The target was outer membrane protein X from Vibrio: MKSKVLTAAVLFALSASSFADEKEAPRKPVVSIGIVQSSIEVGDYDFPDDAYGFNSKYRTEVNNSYGIISSVSYSGLSKTYFGQRINLSQFLITVGPTFRASDRISFYGLIGLGMGYIDTGRGDDNENSLALGAGAQFDITDEVVFDISYEKASYSGGIDVGTWSLGLGYRF

The starting design was a 67-residue minibinder: DDDSSEEIRETARLLAELRRVLKENGAINEEFDEIFEALIKALYAFADKKSSKHFRELMREAVKIVQ

Predicted starting complex, target first:
């Protein structure tokens, strides 16, 4: 299921790139910085506190319709519960195609890697997972861009981390 | 598990193909080329890593602690 969706997204992006021989100069790239909030589910249990952190994205447009975006995010939670220190963190690195729907609105998909880490004071470990996401960018001005996205990393054992990102970018 | 590892490897292969096509059509800059390479390498490296029973145990221990 996930593989078929990924395959379709890659083939769509490849098809769009085949039409990239165009006369008009593409818009300049965008760099964004944002904040993230990660919600953690372990099986049927929602962890009571969220992890927080930052995000940065880099986008280039190949033509007036299509482009490429990458994203890196880090979020963490460090809190003591009943005398025991719990540290949770996640690093996300994803890339994907963008589609410009209008002069001001673009959408994108993201796929890549989530890297989760836990330390309970009695042990630590990490696990990696596939991360999937989607988002939108809004050109507020010719240079200022608003960015919003959601990414989900699914680790083994029913452990899921969902991450919202809100950011501001500059086109230069 | 075995299905998850193969899905990750398939993702890496598709990203490598996308990278190749974008490079051949002059649609990728040096920064994105390096990002693709790093992500592809990371996906392959982590596809061979089995899921950690220790990680899951620690996560479930954390649930018990916070309840």

The site lay mostly along the target's strands. The binder's first two helices rested on a largely hydrophobic surface including target Ile68, Val95, Ile111 and Leu113. Its third helix ran from target Asp125 past Ile118 to the aromatic residues Tyr45, Phe47 and Tyr81. All structures and binding outcomes described here came from computational prediction, not from measurement. Each round modified the parent sequence, the best design up to that point.

In the first round, F55D gave a poorer predicted binder. The binder's Phe55 had packed among target Gly116, Ile118, Asp125, Glu127, Tyr155 and Ile159, and the variant could not be placed reliably. Aspartate probably both removed hydrophobic surface and brought a negative charge close to acidic neighbours.

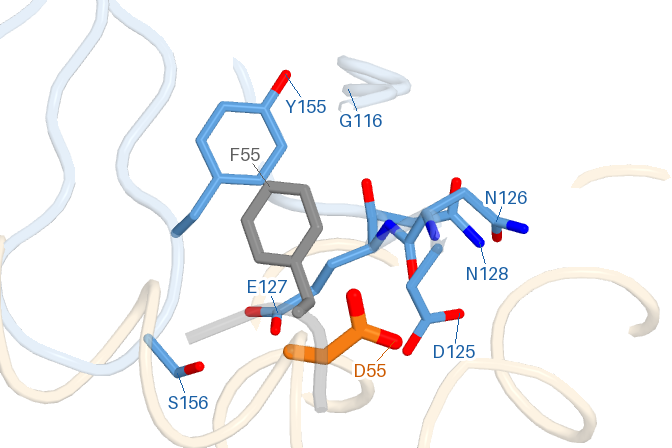
F55D laid onto the parent's pose near target Gly116, Asp125, Glu127 and Tyr155, with the old side chain gray, the new one orange and target residues blue. Only one of the repeated predictions is pictured each time, with dashes for its possible hydrogen bonds; a bond that most other predictions lack is treated as absent in the text.

S52A+L58F was predicted to impair binding. In the parent, Ser52 hydrogen-bonded to target Asp125 and, through backbone, to Glu127, while Leu58 lay against target Ile118 and Gly123. The variant's pose was uncertain, and either the missing hydroxyl or the bulkier ring could have been responsible.

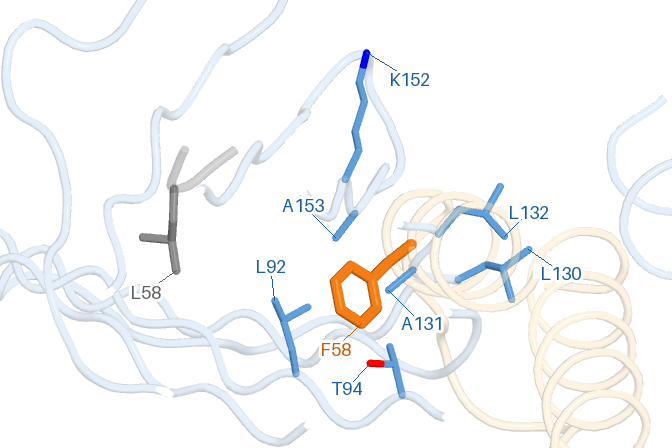
L58F laid onto the parent's pose, with target Leu92, Thr94, Leu130 and Leu132.

E61D left predicted binding about the same. The shorter acid kept the salt bridge to target Arg122, suggesting that either length could supply the charge. The binder's Leu58 lost contact with target Thr120 at no evident cost.

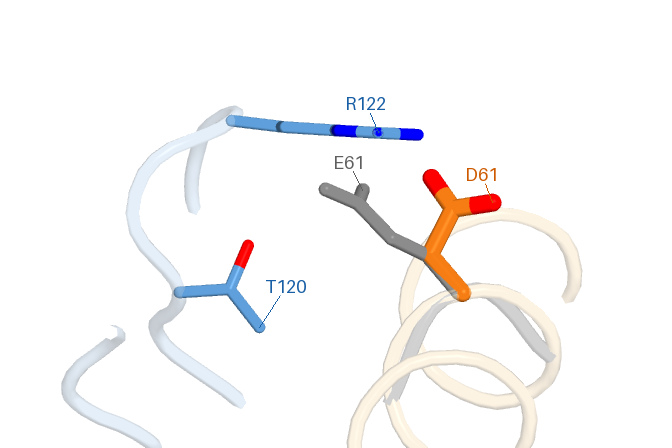
E61D with target Thr120 and Arg122.

L14V+V21I also made no appreciable difference to predicted binding. Both first-helix positions stayed hydrophobic and shifted along the target's N-terminal segment: residue 14 from Leu6, Thr7 and Val10 to Val5 and Leu6, and residue 21 from Leu14 to Val10 and Ala13. These contacts appeared interchangeable.

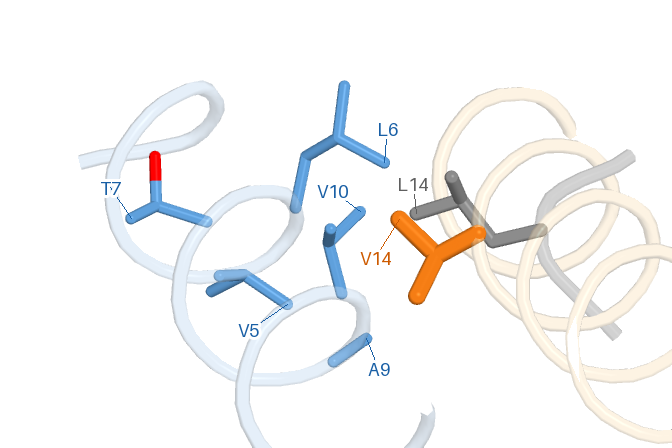
L14V with target Val5, Leu6, Thr7 and Val10.

V63A+V66A produced a better predicted binder and became the parent sequence. Near the end of the third helix, residue 63 kept target Val42 and traded Tyr45 for Phe47, while residue 66 gave up Tyr45 but kept Phe47, Pro48 and Tyr81. The binder's His54 also gained a hydrogen bond to target Asp125. Alanine is small and favors helices, so the pair may have seated this helix more comfortably, although their separate contributions were unknown.

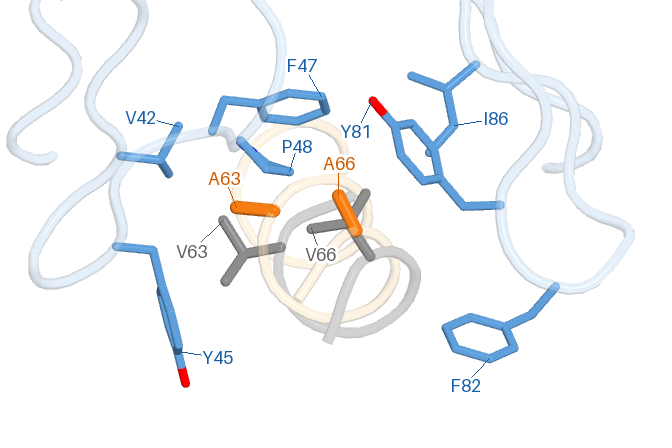
V63A+V66A with target Val42, Tyr45, Phe47, Pro48 and Tyr81.

F55N+L58M was expected to be a much weaker binder. The parent's Phe55 and Leu58 both packed against target Ile118, and no dependable pose emerged without them. A small polar amide seemed a poor substitute for the ring, but the methionine might have contributed too.

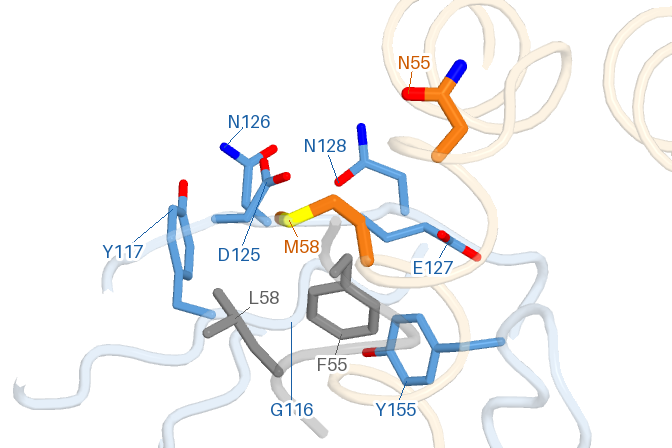
F55N+L58M laid onto the parent's pose, with target Gly116, Asp125, Glu127 and Tyr155.

A66Y was predicted to impair binding. The binder's Ala66 had fitted against target Phe47, Pro48 and Tyr81, whereas the tyrosine variant had no trustworthy placement. Aromatic neighbours can welcome another ring, but here there may have been too little room.

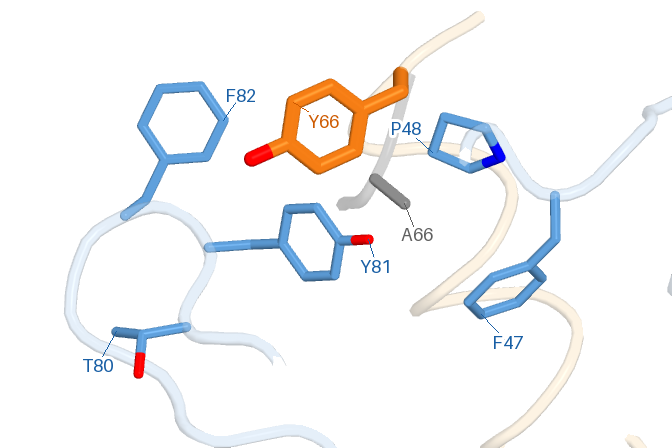
A66Y with target Phe47, Pro48 and Tyr81.

With K49M, the design was a poorer predicted binder. Lys49, in the loop before the third helix, had hydrogen-bonded to target Asn126. Methionine has a similar reach but lacks the amino group, a plausible reason for the decline, though the variant's pose was too uncertain to confirm it.

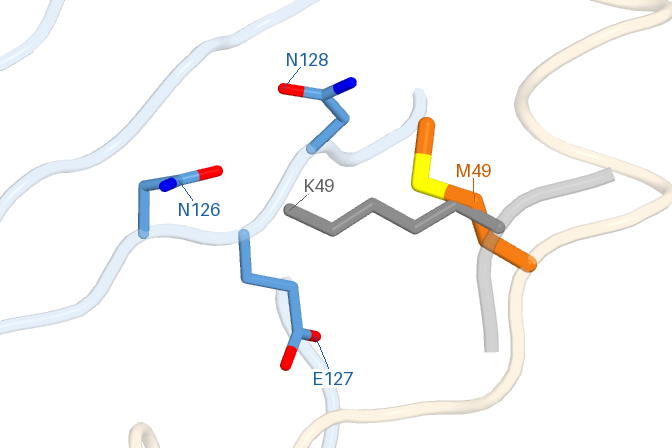
K49M with target Asn126, Glu127 and Asn128.

K64F had little effect on predicted binding. The binder's Lys64 had leaned on target Tyr45, while phenylalanine found no lasting partner. Binder Ala27 picked up target Phe19 elsewhere, but the parent sequence was retained.

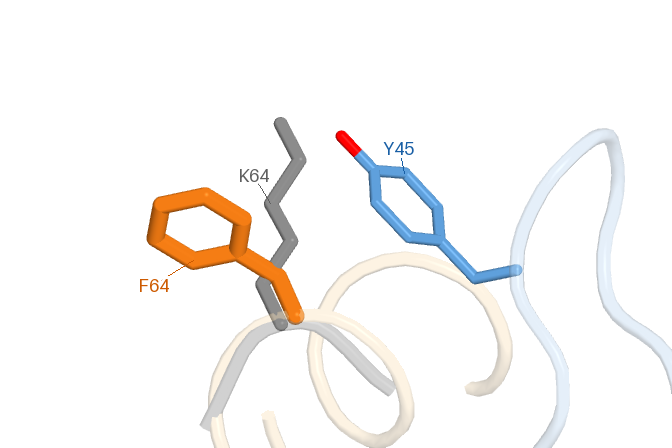
K64F with target Tyr45.

K49F was expected to be a far weaker binder. Like methionine, phenylalanine could not reproduce the lysine's hydrogen bond to target Asn126, and again the pose was unresolved. A rigid hydrophobic ring may have suited these polar surroundings even less than a flexible chain.

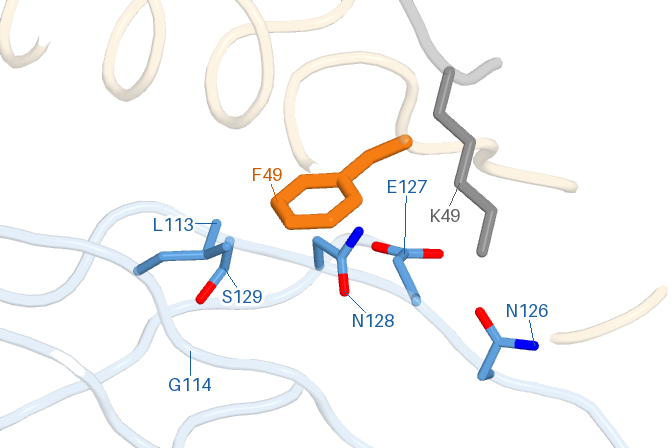
K49F laid onto the parent's pose, with target Asn126, Glu127 and Asn128.

T11G+A38F was predicted to improve binding greatly and was carried forward. In the first helix, Thr11 had packed on target Ile111, whereas glycine only grazed Ile111 and Leu130. In the second, Ala38 had no consistent partner, and phenylalanine just brushed target Ile93. Such light contacts did not explain so large a gain. The helices may have resettled, since binder Leu14, Ala27 and Ile28 now reached target Ile111, Tyr66 and Ile68, respectively. Neither substitution could be credited alone.

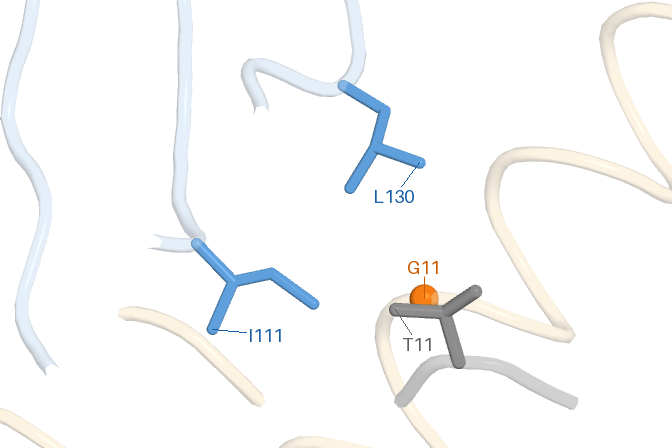
T11G with target Ile111 and Leu130, the old binder laid onto the new pose.

E17G+F55L made a much poorer predicted binder. Binder residue 17 had no stable contact before or after. Leu55 kept target Ile118, Ile159 and the backbone hydrogen bond to Asp125, but lost Gly116, Asn126 and Tyr155. Hydrogen bonds from binder His54 to target Asp125 and binder Arg56 to target Ser156 also disappeared. Leucine may have underfilled the site, and glycine may have destabilized the first helix.

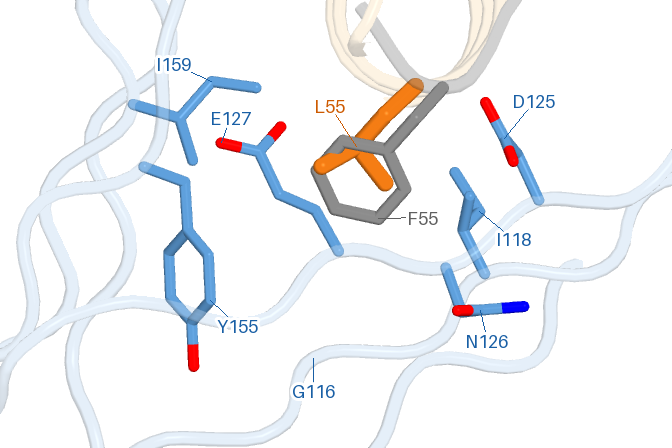
F55L with target Gly116, Ile118, Asp125, Tyr155 and Ile159.

L18W was expected to be a stronger binder and became the new parent sequence. Leu18, in the first helix, had only skimmed target Ile111. Tryptophan spread over target Phe12, Val95, Gly96 and Pro97 and hydrogen-bonded to Tyr66, while the three contacts recently gained by binder residues 14, 27 and 28 were lost. Glycine leaves room on a strand's surface, which a broad ring probably filled well.

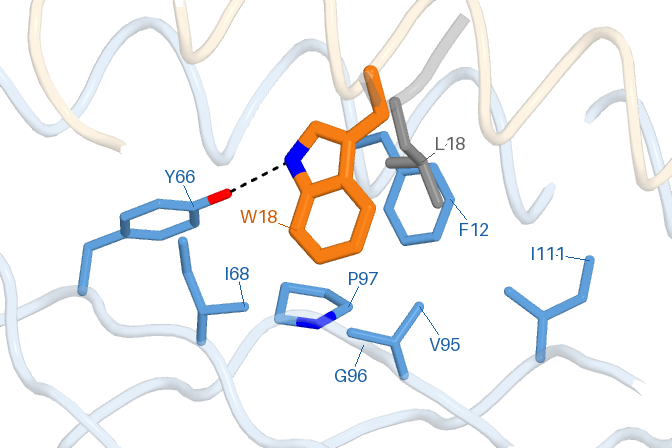
L18W with target Phe12, Tyr66, Val95, Gly96 and Pro97.

W18F left predicted binding essentially unchanged, so tryptophan stayed. Phenylalanine still covered target Gly96 and Pro97, but lost Phe12, Val95 and the hydrogen bond to Tyr66. This suggested that aromatic packing over the glycine and proline mattered more than the hydrogen bond.

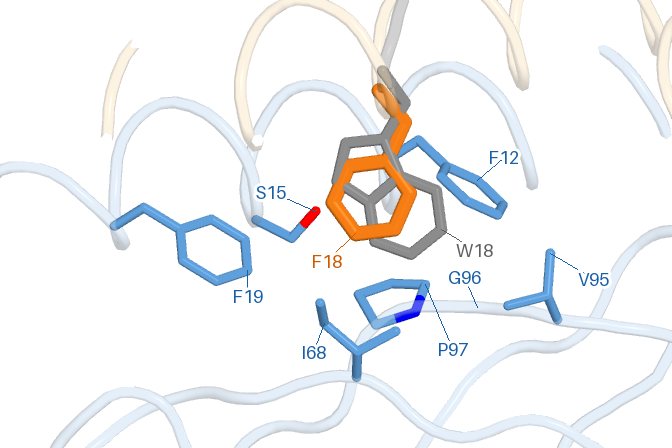
W18F with target Phe12, Val95, Gly96 and Pro97.

F55M, a lone substitution, was predicted to impair binding. Methionine kept target Ile118, Asp125 and Asn126 and added Tyr117, but let go of Gly116, Glu127, Tyr155 and Ile159. Nearby, binder Ser52 and His54 lost hydrogen bonds to target Glu127 and Asp125, respectively. Hydrophobicity alone seemed insufficient: the ring's shape probably filled the site and held its polar neighbours in place.

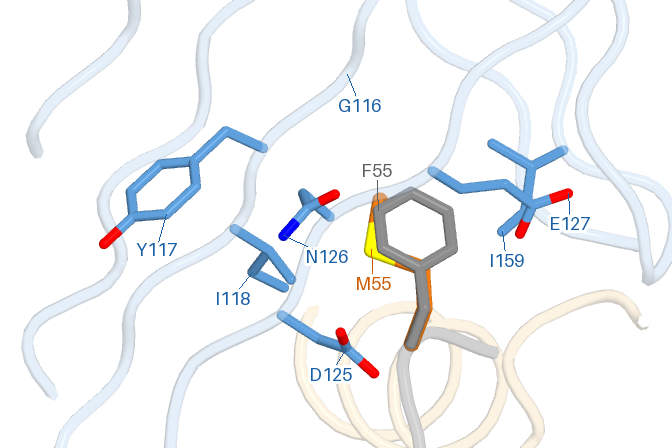
F55M with target Gly116, Ile118, Asp125, Glu127 and Ile159.

A62I yielded a poorer predicted binder. Isoleucine kept the alanine's contacts with target Phe47 and Ile86 and added Thr120. However, binder Leu58 lost target Arg122 and Gly123, and binder Ile65 exchanged target Ile86 for Phe82. The branched side chain may have nudged the third helix out of its preferred position.

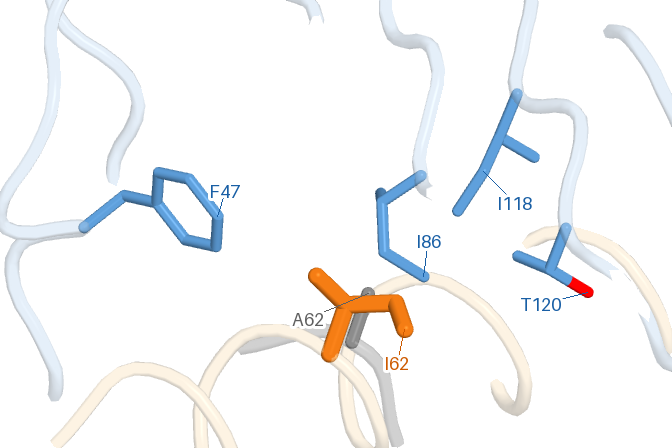
A62I with target Phe47, Ile86, Ile118 and Thr120.

A66Y+Q67E was expected to be a weaker binder. Binder Tyr66 kept target Phe47 and Pro48 but met Lys79 instead of Tyr81. Glu67 still lay on target Tyr45, but lost the glutamine's hydrogen bond to the Asp46 backbone. The decline agreed with the earlier result for A66Y alone, leaving the glutamate's share unclear.

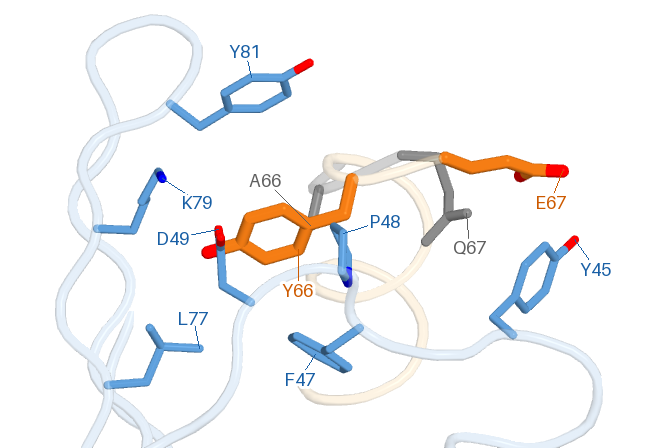
A66Y+Q67E with target Tyr45, Phe47, Pro48, Lys79 and Tyr81.

F46T was predicted to improve binding and was kept. Phe46, in the second helix, had packed on target Leu113 and Asn128. Threonine touched only Asn128, and the binder's Ala42 took over the contact with Leu113. A smaller, more polar residue may have suited the asparagine and let the helix approach the strand more closely.

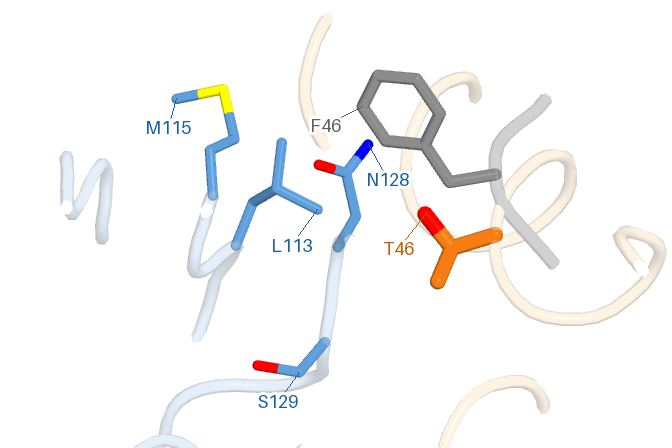
F46T with target Leu113, Met115, Asn128 and Ser129.

The best design overall carried T11G+L18W+A38F+F46T+V63A+V66A. It was a far better predicted binder than the starting design, and its interface was modelled with confidence.

Its sequence was: DDDSSEEIREGARLLAEWRRVLKENGAINEEFDEIFEFLIKALYATADKKSSKHFRELMREAAKIAQ

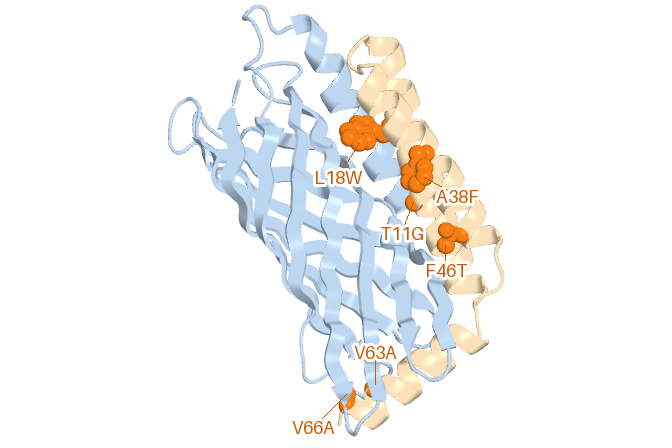
The final complex, with the target pale blue, the binder pale orange and side chains that differ from the start as orange spheres.

Against this target, the predictions favored an aromatic ring at binder position 18, over target Gly96 and Pro97, and phenylalanine at 55, beside target Ile118 and Ile159. Every variant that replaced Phe55 fared worse. Hydrophobic binder residues carried much of the remaining interface: Phe32, Phe36, Phe38, Leu39 and Leu43 covered the strands bearing target Ile68, Val95 and Leu113, while Leu58 and Met59 flanked target Ile118. Phe38 arrived together with Gly11, so only the pair could be recommended.

The preferred designs also kept polar partners for the target's polar patch: binder Ser52 and His54 for Asp125, binder Arg56 for Ser156, and either acid at position 61 for Arg122. Lysine was favored over hydrophobic residues at 49, although its hydrogen bond was not evident in the final model.

Elsewhere the predictions favored small side chains, with threonine at binder position 46 and alanines at 62, 63 and 66, the alanines facing target Phe47. They argued against replacing the ring at 55, putting methionine or phenylalanine at 49, and adding bulk at 62 or 66.